The target is a DUF2622 domain-containing protein from Enterobacterales.

Target sequence: MARSTFTVRVQLHEADWAQYEKLHAKMEESGYARQVTAESGTTYFLPDGEFSIRSSRQEGEIADEVITIANGVKDNACAVVTKSAGRAIRGLRKA

Starting nanobody, numbered sequentially along the chain: EVQLVESGGGVVQPGGSLRLSCVASRITSPIKVMAWYRQTPGNQRDWLATIRLSGSAIYADSVKGRFTVSRDNAKNTVYLQMNSLRPEDTALYYCRDNIEDYWGQGTLVTVSS

Predicted structure:
Amino acid sequence: MARSTFTVRVQLHEADWAQYEKLHAKMEESGYARQVTAESGTTYFLPDGEFSIRSSRQEGEIADEVITIANGVKDNACAVVTKSAGRAIRGLRKA
Amino acid sequence: EVQLVESGGGVVQPGGSLRLSCVASRITSPIKVMAWYRQTPGNQRDWLATIRLSGSAIYADSVKGRFTVSRDNAKNTVYLQMNSLRPEDTALYYCRDNIEDYWGQGTLVTVSS
Repeated sequence: MARSTFTVRVQLHEADWAQYEKLHAKMEESGYARQVTAESGTTYFLPDGEFSIRSSRQEGEIADEVITIANGVKDNACAVVTKSAGRAIRGLRKA
Repeated sequence: EVQLVESGGGVVQPGGSLRLSCVASRITSPIKVMAWYRQTPGNQRDWLATIRLSGSAIYADSVKGRFTVSRDNAKNTVYLQMNSLRPEDTALYYCRDNIEDYWGQGTLVTVSS
């Protein structure tokens, strides 16, 4: 019911740049953000394989969708979905 | 204010087929990402499939090869074609706008001999 912010971490084992770019595209097409906007108005990229989403779903529901996307890019992916109480950002690349 | 209405549920024999529809109304633009879920009493909802605006889709392993999702953007409708139905597919089926978090009220599918 209430929307929460989730941080999603996906790891593709032994993957190259092209496979991570494919992961990023497929996740973004499914509503998972690769960027966050600071209060300053500046937008930053999250680290490779990391995403943000606001949703009313539970962690497990998000994880099931995410792992399916990831395994479609490269077998034996893993994912962690965390309901965030807060996040701090340091050192990210500007978008 | 957005409304999602599922239809097409019913009773079928094992091995049978059904086509579910999810119609979106009170919208200003096509729903970008739509998903299908199902739920049995006392259990969490299970994600089944997600379809993007482009028409590309992903499926949970439990339904891959048996279920196909498609969309008709002119009608603001997403479909779930369910083939080779099994008793374990008996559930209340929901569609969902994955971006704005709108849910339909569900349509019941019963697979029994």

All structures here are computed, and every statement about binding is a prediction drawn from the modeled interface, not a measurement.

The first trial puts asparagine in place of Arg52, in the binder's CDR2. The variant is expected to be a much weaker binder than the starting design. Arg52 lies against a target helix, forming a salt bridge with Glu29 and a hydrogen bond to Ser30. With asparagine, no reliable bound arrangement emerges. The shorter side chain may be unable to reach these partners, and arginine stays.

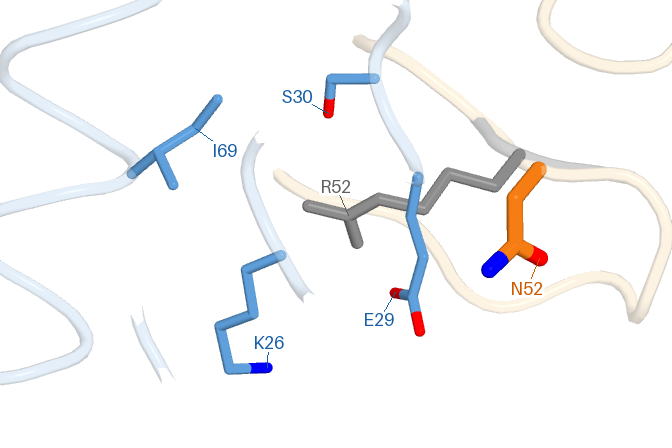
Asparagine in place of Arg52 near target Lys26, Glu29 and Ser30, with the old side chain gray, the new one orange and the target's residues blue. Throughout, dashed lines are the polar contacts of just the one model drawn; the text counts only contacts that most of the models share.

With lysine in place of Thr50, also in CDR2, we expect a far weaker binder. Thr50 hydrogen-bonds to the target's Glu65. Lysine could in principle pair with that carboxylate, yet the complex cannot be modeled with confidence. A complementary charge probably helps little if the side chain is too long for the available space.

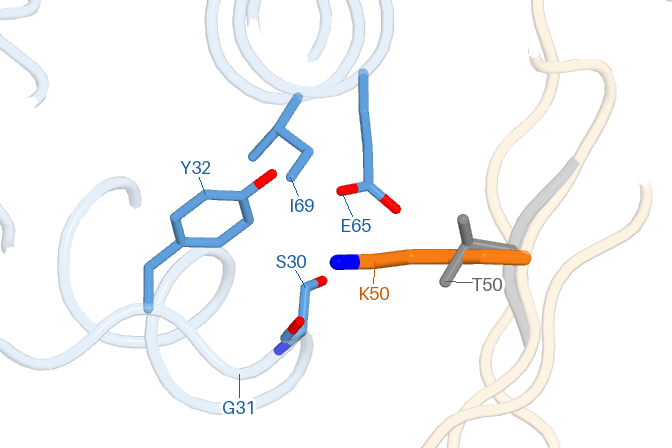
Lysine in place of Thr50, laid onto the earlier design's pose, near target Ser30, Glu65 and Ile69.

Trial 3 places glutamate in place of Tyr102, in CDR3, and the result is expected to be a much stronger binder. The tyrosine has no lasting contact with the target, whereas glutamate forms a salt bridge with target Arg3, which already pairs with the binder's Asp101. An arginine can engage several carboxylates, so the added charge plausibly secures this patch.

Other contacts shift as well. Binder Tyr37 now rests against target Arg57, binder Ile58 meets Thr68, and binder Asn98 hydrogen-bonds to the backbone of Ser30, while binder Ile99 loses its backbone hydrogen bond to Arg3. This variant becomes the working design.

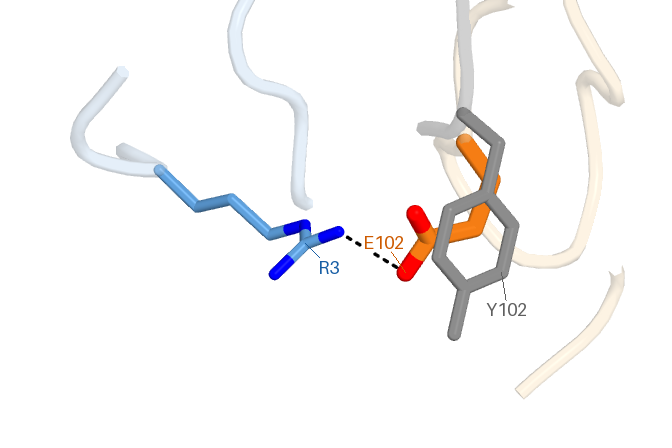
Glutamate in place of Tyr102, with target Arg3.

Aspartate in place of Arg52 is expected to make a much weaker binder than the working design. In the current model, Arg52 leans on target Glu29 and hydrogen-bonds to Ser30, though it also sits near the like charge of Lys26. Aspartate yields no dependable pose. It is short, like asparagine, and would bring a negative charge toward Glu29, which may compound the problem.

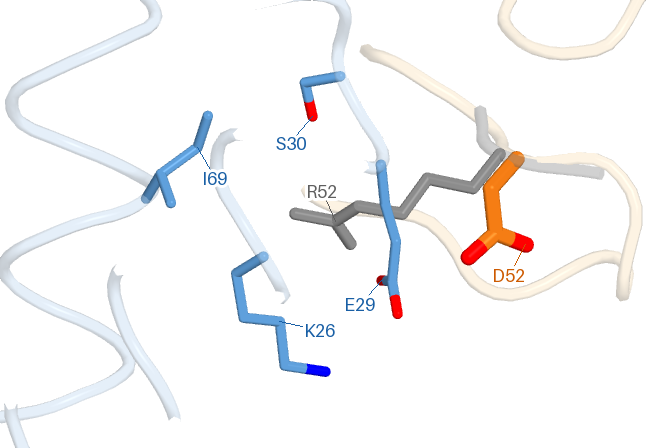
Aspartate in place of Arg52, near target Lys26, Glu29 and Ser30.

Trial 5 tests leucine in place of Ile99, in CDR3. A far weaker binder is expected. Isoleucine only grazes target Gly31, while leucine sits more fully against it, and the binder's Glu100 gains a backbone hydrogen bond to Arg3. These contacts do not explain the loss, and Ile99 is retained.

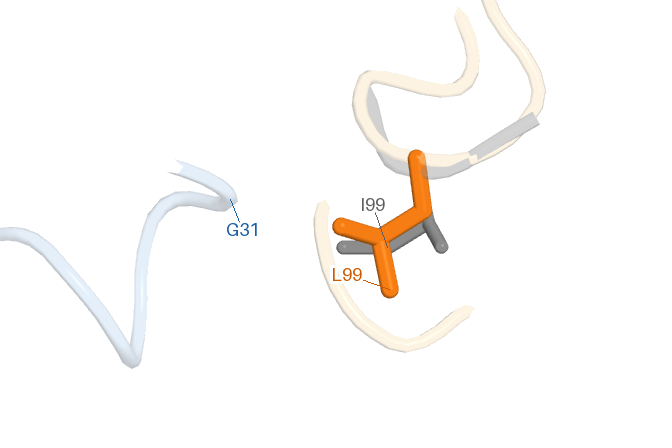
Leucine in place of Ile99, beside target Gly31.

With glutamine in place of Arg52, the design is expected to bind about as well as before. Glutamine preserves the hydrogen bond to target Ser30, giving up the contact with Glu29 but also the like-charge encounter with Lys26. Elsewhere, binder Tyr37 gains contact with Glu61, and binder Asn98 loses its hydrogen bond to the Ser30 backbone. Position 52 evidently need not be positive, and reach may matter more. With no clear gain, the working design keeps arginine.

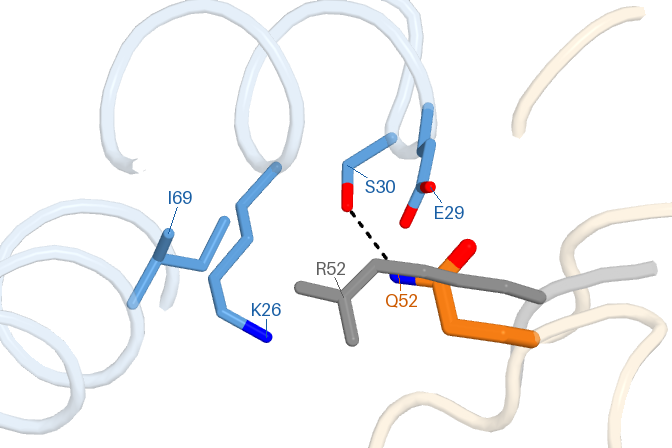
Glutamine in place of Arg52, near target Lys26, Glu29 and Ser30.

In trial 7, CDR3 carries asparagine in place of Asp101, and we expect a much weaker binder. Asp101 nestles against target Arg3, Ser55 and Ser56. It forms a salt bridge and a backbone hydrogen bond with Arg3, and hydrogen-bonds to both the side chain and the backbone of Ser56. Asparagine has nearly the same shape, yet gives no convincing complex. This suggests that the site depends on the carboxylate, with its negative charge and ability to accept hydrogen bonds.

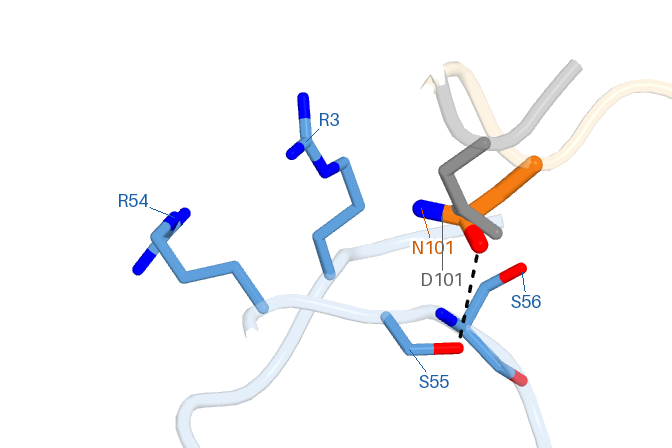
Asparagine in place of Asp101, near target Arg3, Ser55 and Ser56.

Glycine in place of Asp101 is likewise expected to produce a far weaker binder. Nothing remains of the side chain that engages target Arg3 and Ser56, and the model finds no trustworthy placement for the nanobody. Glycine may also loosen the loop. Aspartate stays.

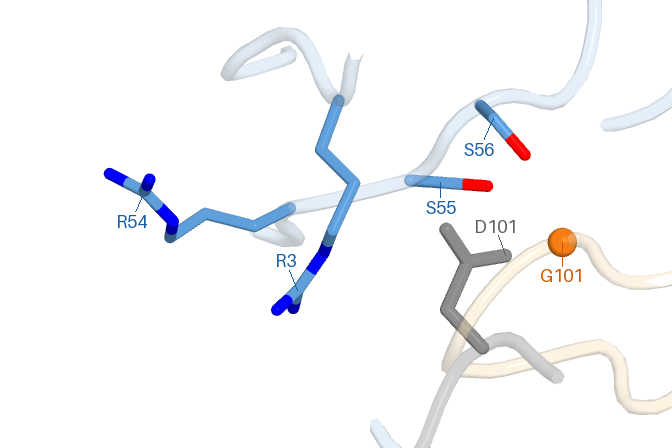
Glycine in place of Asp101, near target Arg3, Ser55 and Ser56.

Trial 9 moves to CDR1, with glutamine in place of Val33. This variant is expected to be a much weaker binder. Valine makes a modest nonpolar contact with target Ser30, and with glutamine the binding arrangement becomes uncertain. A longer, polar side chain may be hard to accommodate so close to the target helix.

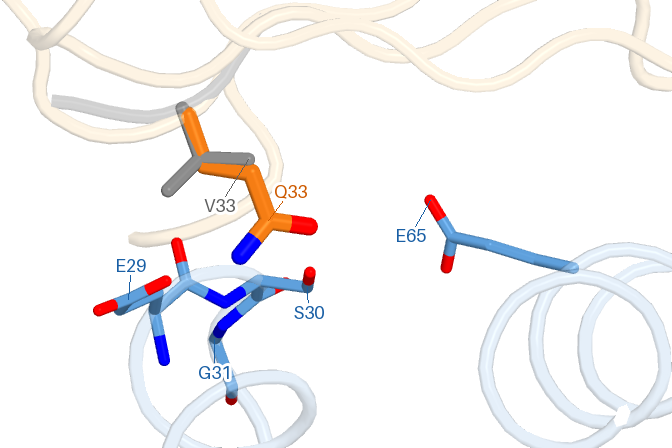
Glutamine in place of Val33, laid onto the earlier design's pose, near target Glu29, Ser30 and Glu65.

Putting phenylalanine in place of Ile99 gives what is expected to be a weaker binder. The ring lies against target Gly31, which isoleucine only brushes. As with leucine, fuller contact there brings no predicted benefit, and the contacts leave the decline unexplained.

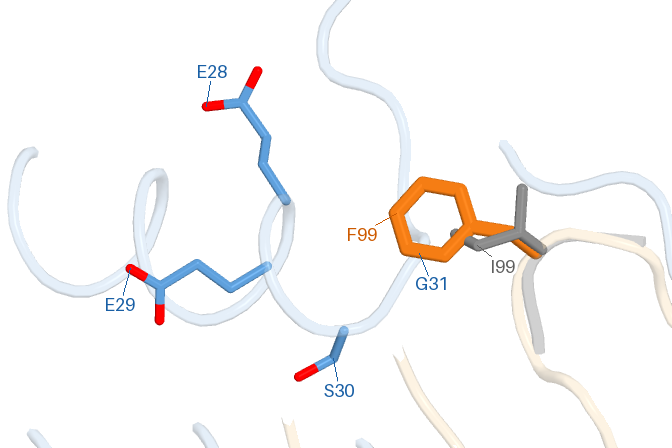
Phenylalanine in place of Ile99, near target Glu29, Ser30 and Gly31.

For tyrosine in place of Thr50, the expectation is a much weaker binder. Tyrosine has a hydroxyl, as threonine does, but carries it at the far end of a large ring. No well-defined complex is found, so the hydrogen bond to target Glu65 cannot be counted on. Taken with the lysine result, this points to a position with little room to spare.

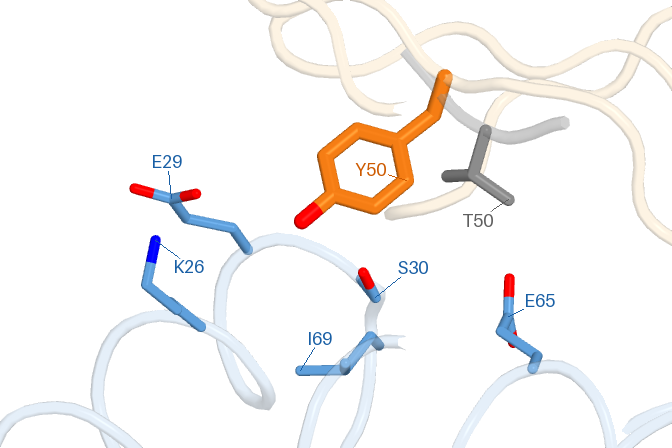
Tyrosine in place of Thr50, near target Ser30, Glu65 and Ile69.

Trial 12 introduces arginine in place of Asn98, in CDR3, and is expected to yield a far weaker binder. Asn98 links separate target helices by hydrogen-bonding to the backbone of Ser30 and to Glu65. Arginine leaves the model without a credible pose. Although its charge suits Glu65, it is probably too long to substitute for the compact amide, and it could be repelled by the target's nearby Arg57.

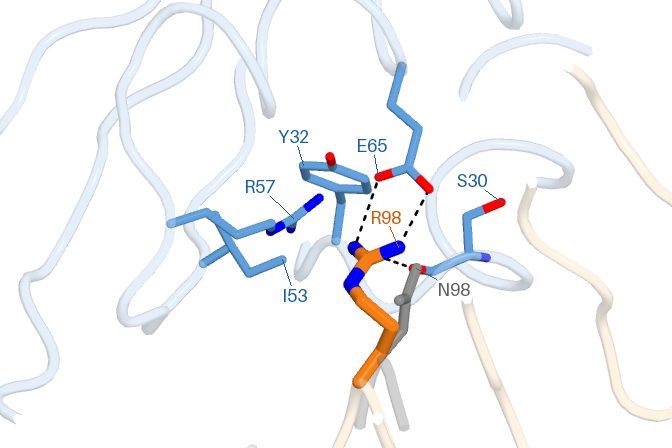
Arginine in place of Asn98, near target Ser30, Arg57 and Glu65.

With aspartate in place of the binder's Ser56, in CDR2, the design is expected to be a stronger binder. This serine makes no persistent contact with the target, while aspartate forms a salt bridge with target Lys26. As at position 102, an unengaged residue gives way to an acid within reach of a positive charge, which likely accounts for the gain. Asp56 joins Glu102 in the working design.

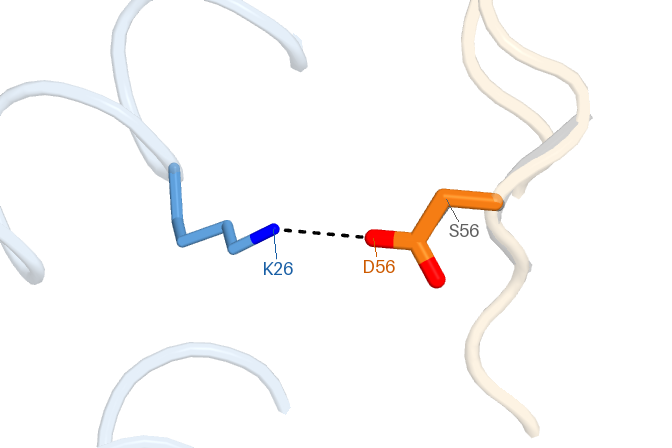
Aspartate in place of the binder's Ser56, with target Lys26.

Trial 14 puts tyrosine in place of Arg52. We expect a stronger binder. Tyrosine retains the hydrogen bond to target Ser30 and spreads against Lys26, Glu29 and Ser30, without arginine's like charge near Lys26. A broad, neutral ring seems well suited to covering the hydrocarbon portions of these helix side chains.

The gain comes even though binder Val33 loses its contact with Ser30 and binder Asp56 loses its salt bridge with Lys26. Tyr52 is carried forward, so the working design now has Tyr52, Asp56 and Glu102.

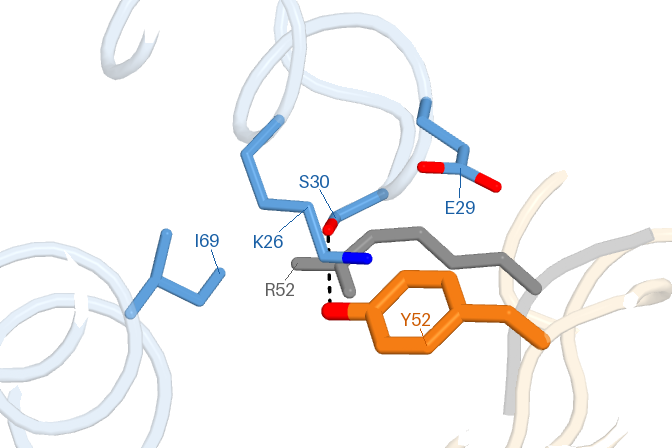
Tyrosine in place of Arg52, near target Lys26, Glu29 and Ser30.

A much weaker binder is expected with valine in place of Tyr52. Valine still touches target Glu29, but loses the contacts with Lys26 and Ser30, including the hydrogen bond. Binder Val33 regains its contact with Ser30, while binder Asp56 ends up near the like charge of Glu29. Across the residues tried at position 52, the short ones all fare poorly, and those that fare better are long enough to hydrogen-bond to Ser30. Tyrosine stays.

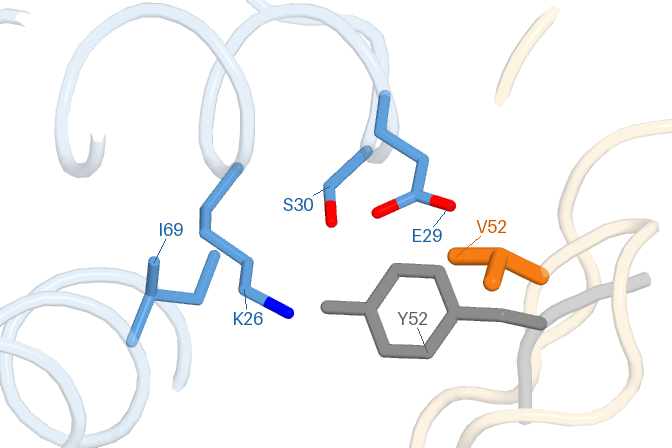
Valine in place of Tyr52, near target Lys26, Glu29 and Ser30.

Trial 16, with threonine in place of Asp101, is expected to give a far weaker binder. Threonine holds none of aspartate's contacts with target Arg3, Ser55 and Ser56. The effect also spreads: binder Glu102 loses its salt bridge with Arg3, and binder Arg96 no longer rests on Arg57. Asp101 may therefore help position the surrounding loop as well as making contacts of its own.

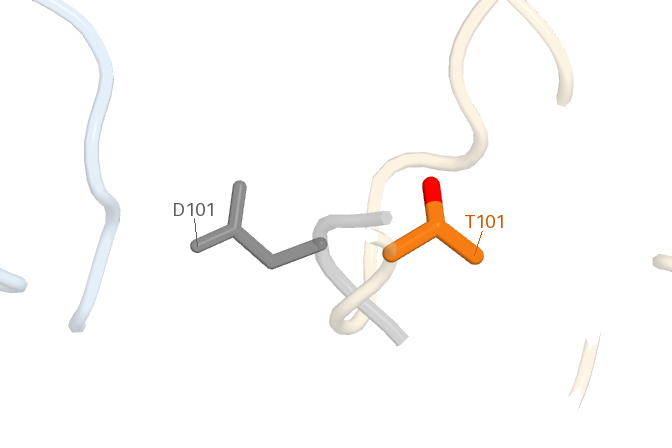
Threonine in place of Asp101, with the old binder laid onto the new pose and no target residue close enough to be drawn.

Serine in place of Arg96, in CDR3, is expected to leave binding essentially unchanged. Arg96 lies against the target's Arg57, which provides contact but brings like charges together. Serine has no stable contact with the target, and binder Asn98 loses its hydrogen bond to the Ser30 backbone. Relief of the repulsion may roughly offset the lost interactions. The working design keeps Arg96.

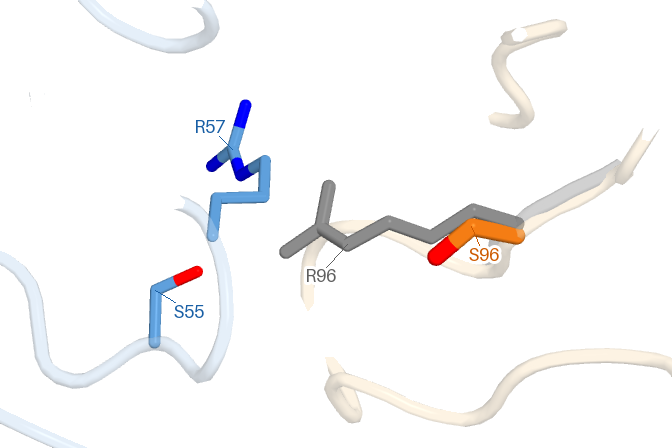
Serine in place of Arg96, near target Ser55 and Arg57.

Trial 18 revisits leucine in place of Ile99, now in a design containing Tyr52 and Asp56. This time the variant is expected to be neither a stronger nor a weaker binder. Both side chains only skim target Glu29, Ser30 and Gly31. The contrast with the large predicted loss in trial 5 suggests that a substitution's effect can depend on the rest of the design, though the contacts do not show why. Isoleucine is retained.

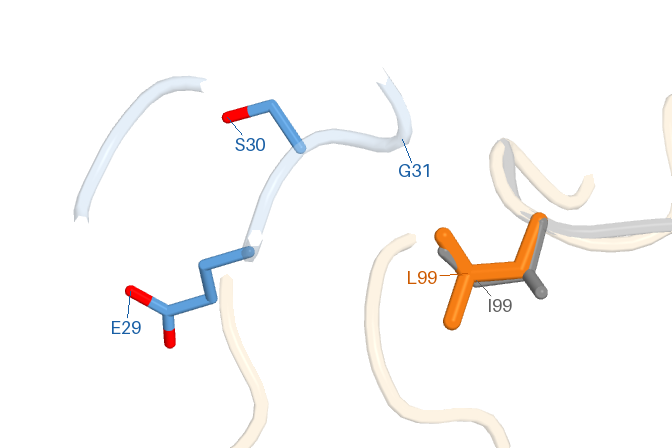
Leucine in place of Ile99, near target Glu29, Ser30 and Gly31.

With serine in place of Asp101, the design is expected to be a weaker binder. Serine makes only glancing contact with target Ser56, and aspartate's salt bridge and hydrogen bonds are gone. Binder Val33 gains contact with Ser30 and binder Ile99 with Gly31, which may soften the loss. Still, every neutral residue tried here falls short of aspartate, so the substitution is not kept.

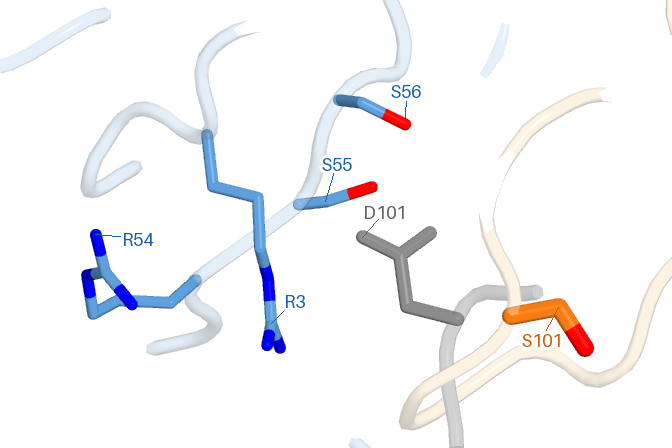
Serine in place of Asp101, near target Arg3, Ser55 and Ser56.

The best design overall is the one from trial 14, with tyrosine in place of Arg52, aspartate in place of Ser56 and glutamate in place of Tyr102. Its interface is modeled with confidence, and it is expected to be a much stronger binder than the starting nanobody.

Final design: EVQLVESGGGVVQPGGSLRLSCVASRITSPIKVMAWYRQTPGNQRDWLATIYLSGDAIYADSVKGRFTVSRDNAKNTVYLQMNSLRPEDTALYYCRDNIEDEWGQGTLVTVSS

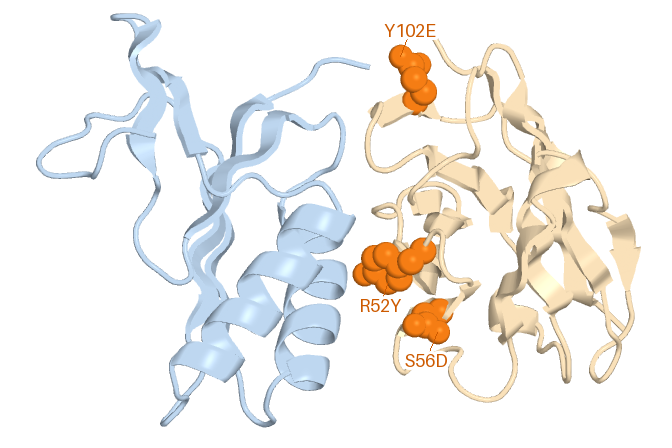
The whole final complex, with the target pale blue, the binder pale orange and the side chains that differ from the start shown as orange spheres.

What the predictions favor for this target is, first, negative charge around its Arg3. The binder needs aspartate at 101, which also hydrogen-bonds to target Ser56, and gains greatly from glutamate at 102. Along the target helix bearing Lys26, Glu29 and Ser30, they favor a long, hydrogen-bonding side chain at binder position 52, with tyrosine the best of those tried. Aspartate at binder position 56 helps when introduced, although its salt bridge does not persist beside Tyr52. Near target Glu65, the compact polar residues Thr50 and Asn98 are preferred, as is the small Val33 nearby.

The rest of the modeled interface comes largely from binder residues that are never varied here. Trp47 and Ile58 cover the target helix around Glu65, Thr68 and Ile69, Tyr37 and Trp103 flank target Arg57, and Arg45 pairs with Glu61. Position 96 tolerates serine, while position 99 gains nothing from leucine or phenylalanine. The predictions argue against neutral residues at 101, short ones at 52, and long or bulky ones at 33, 50 and 98, even where their charge appears to complement the target.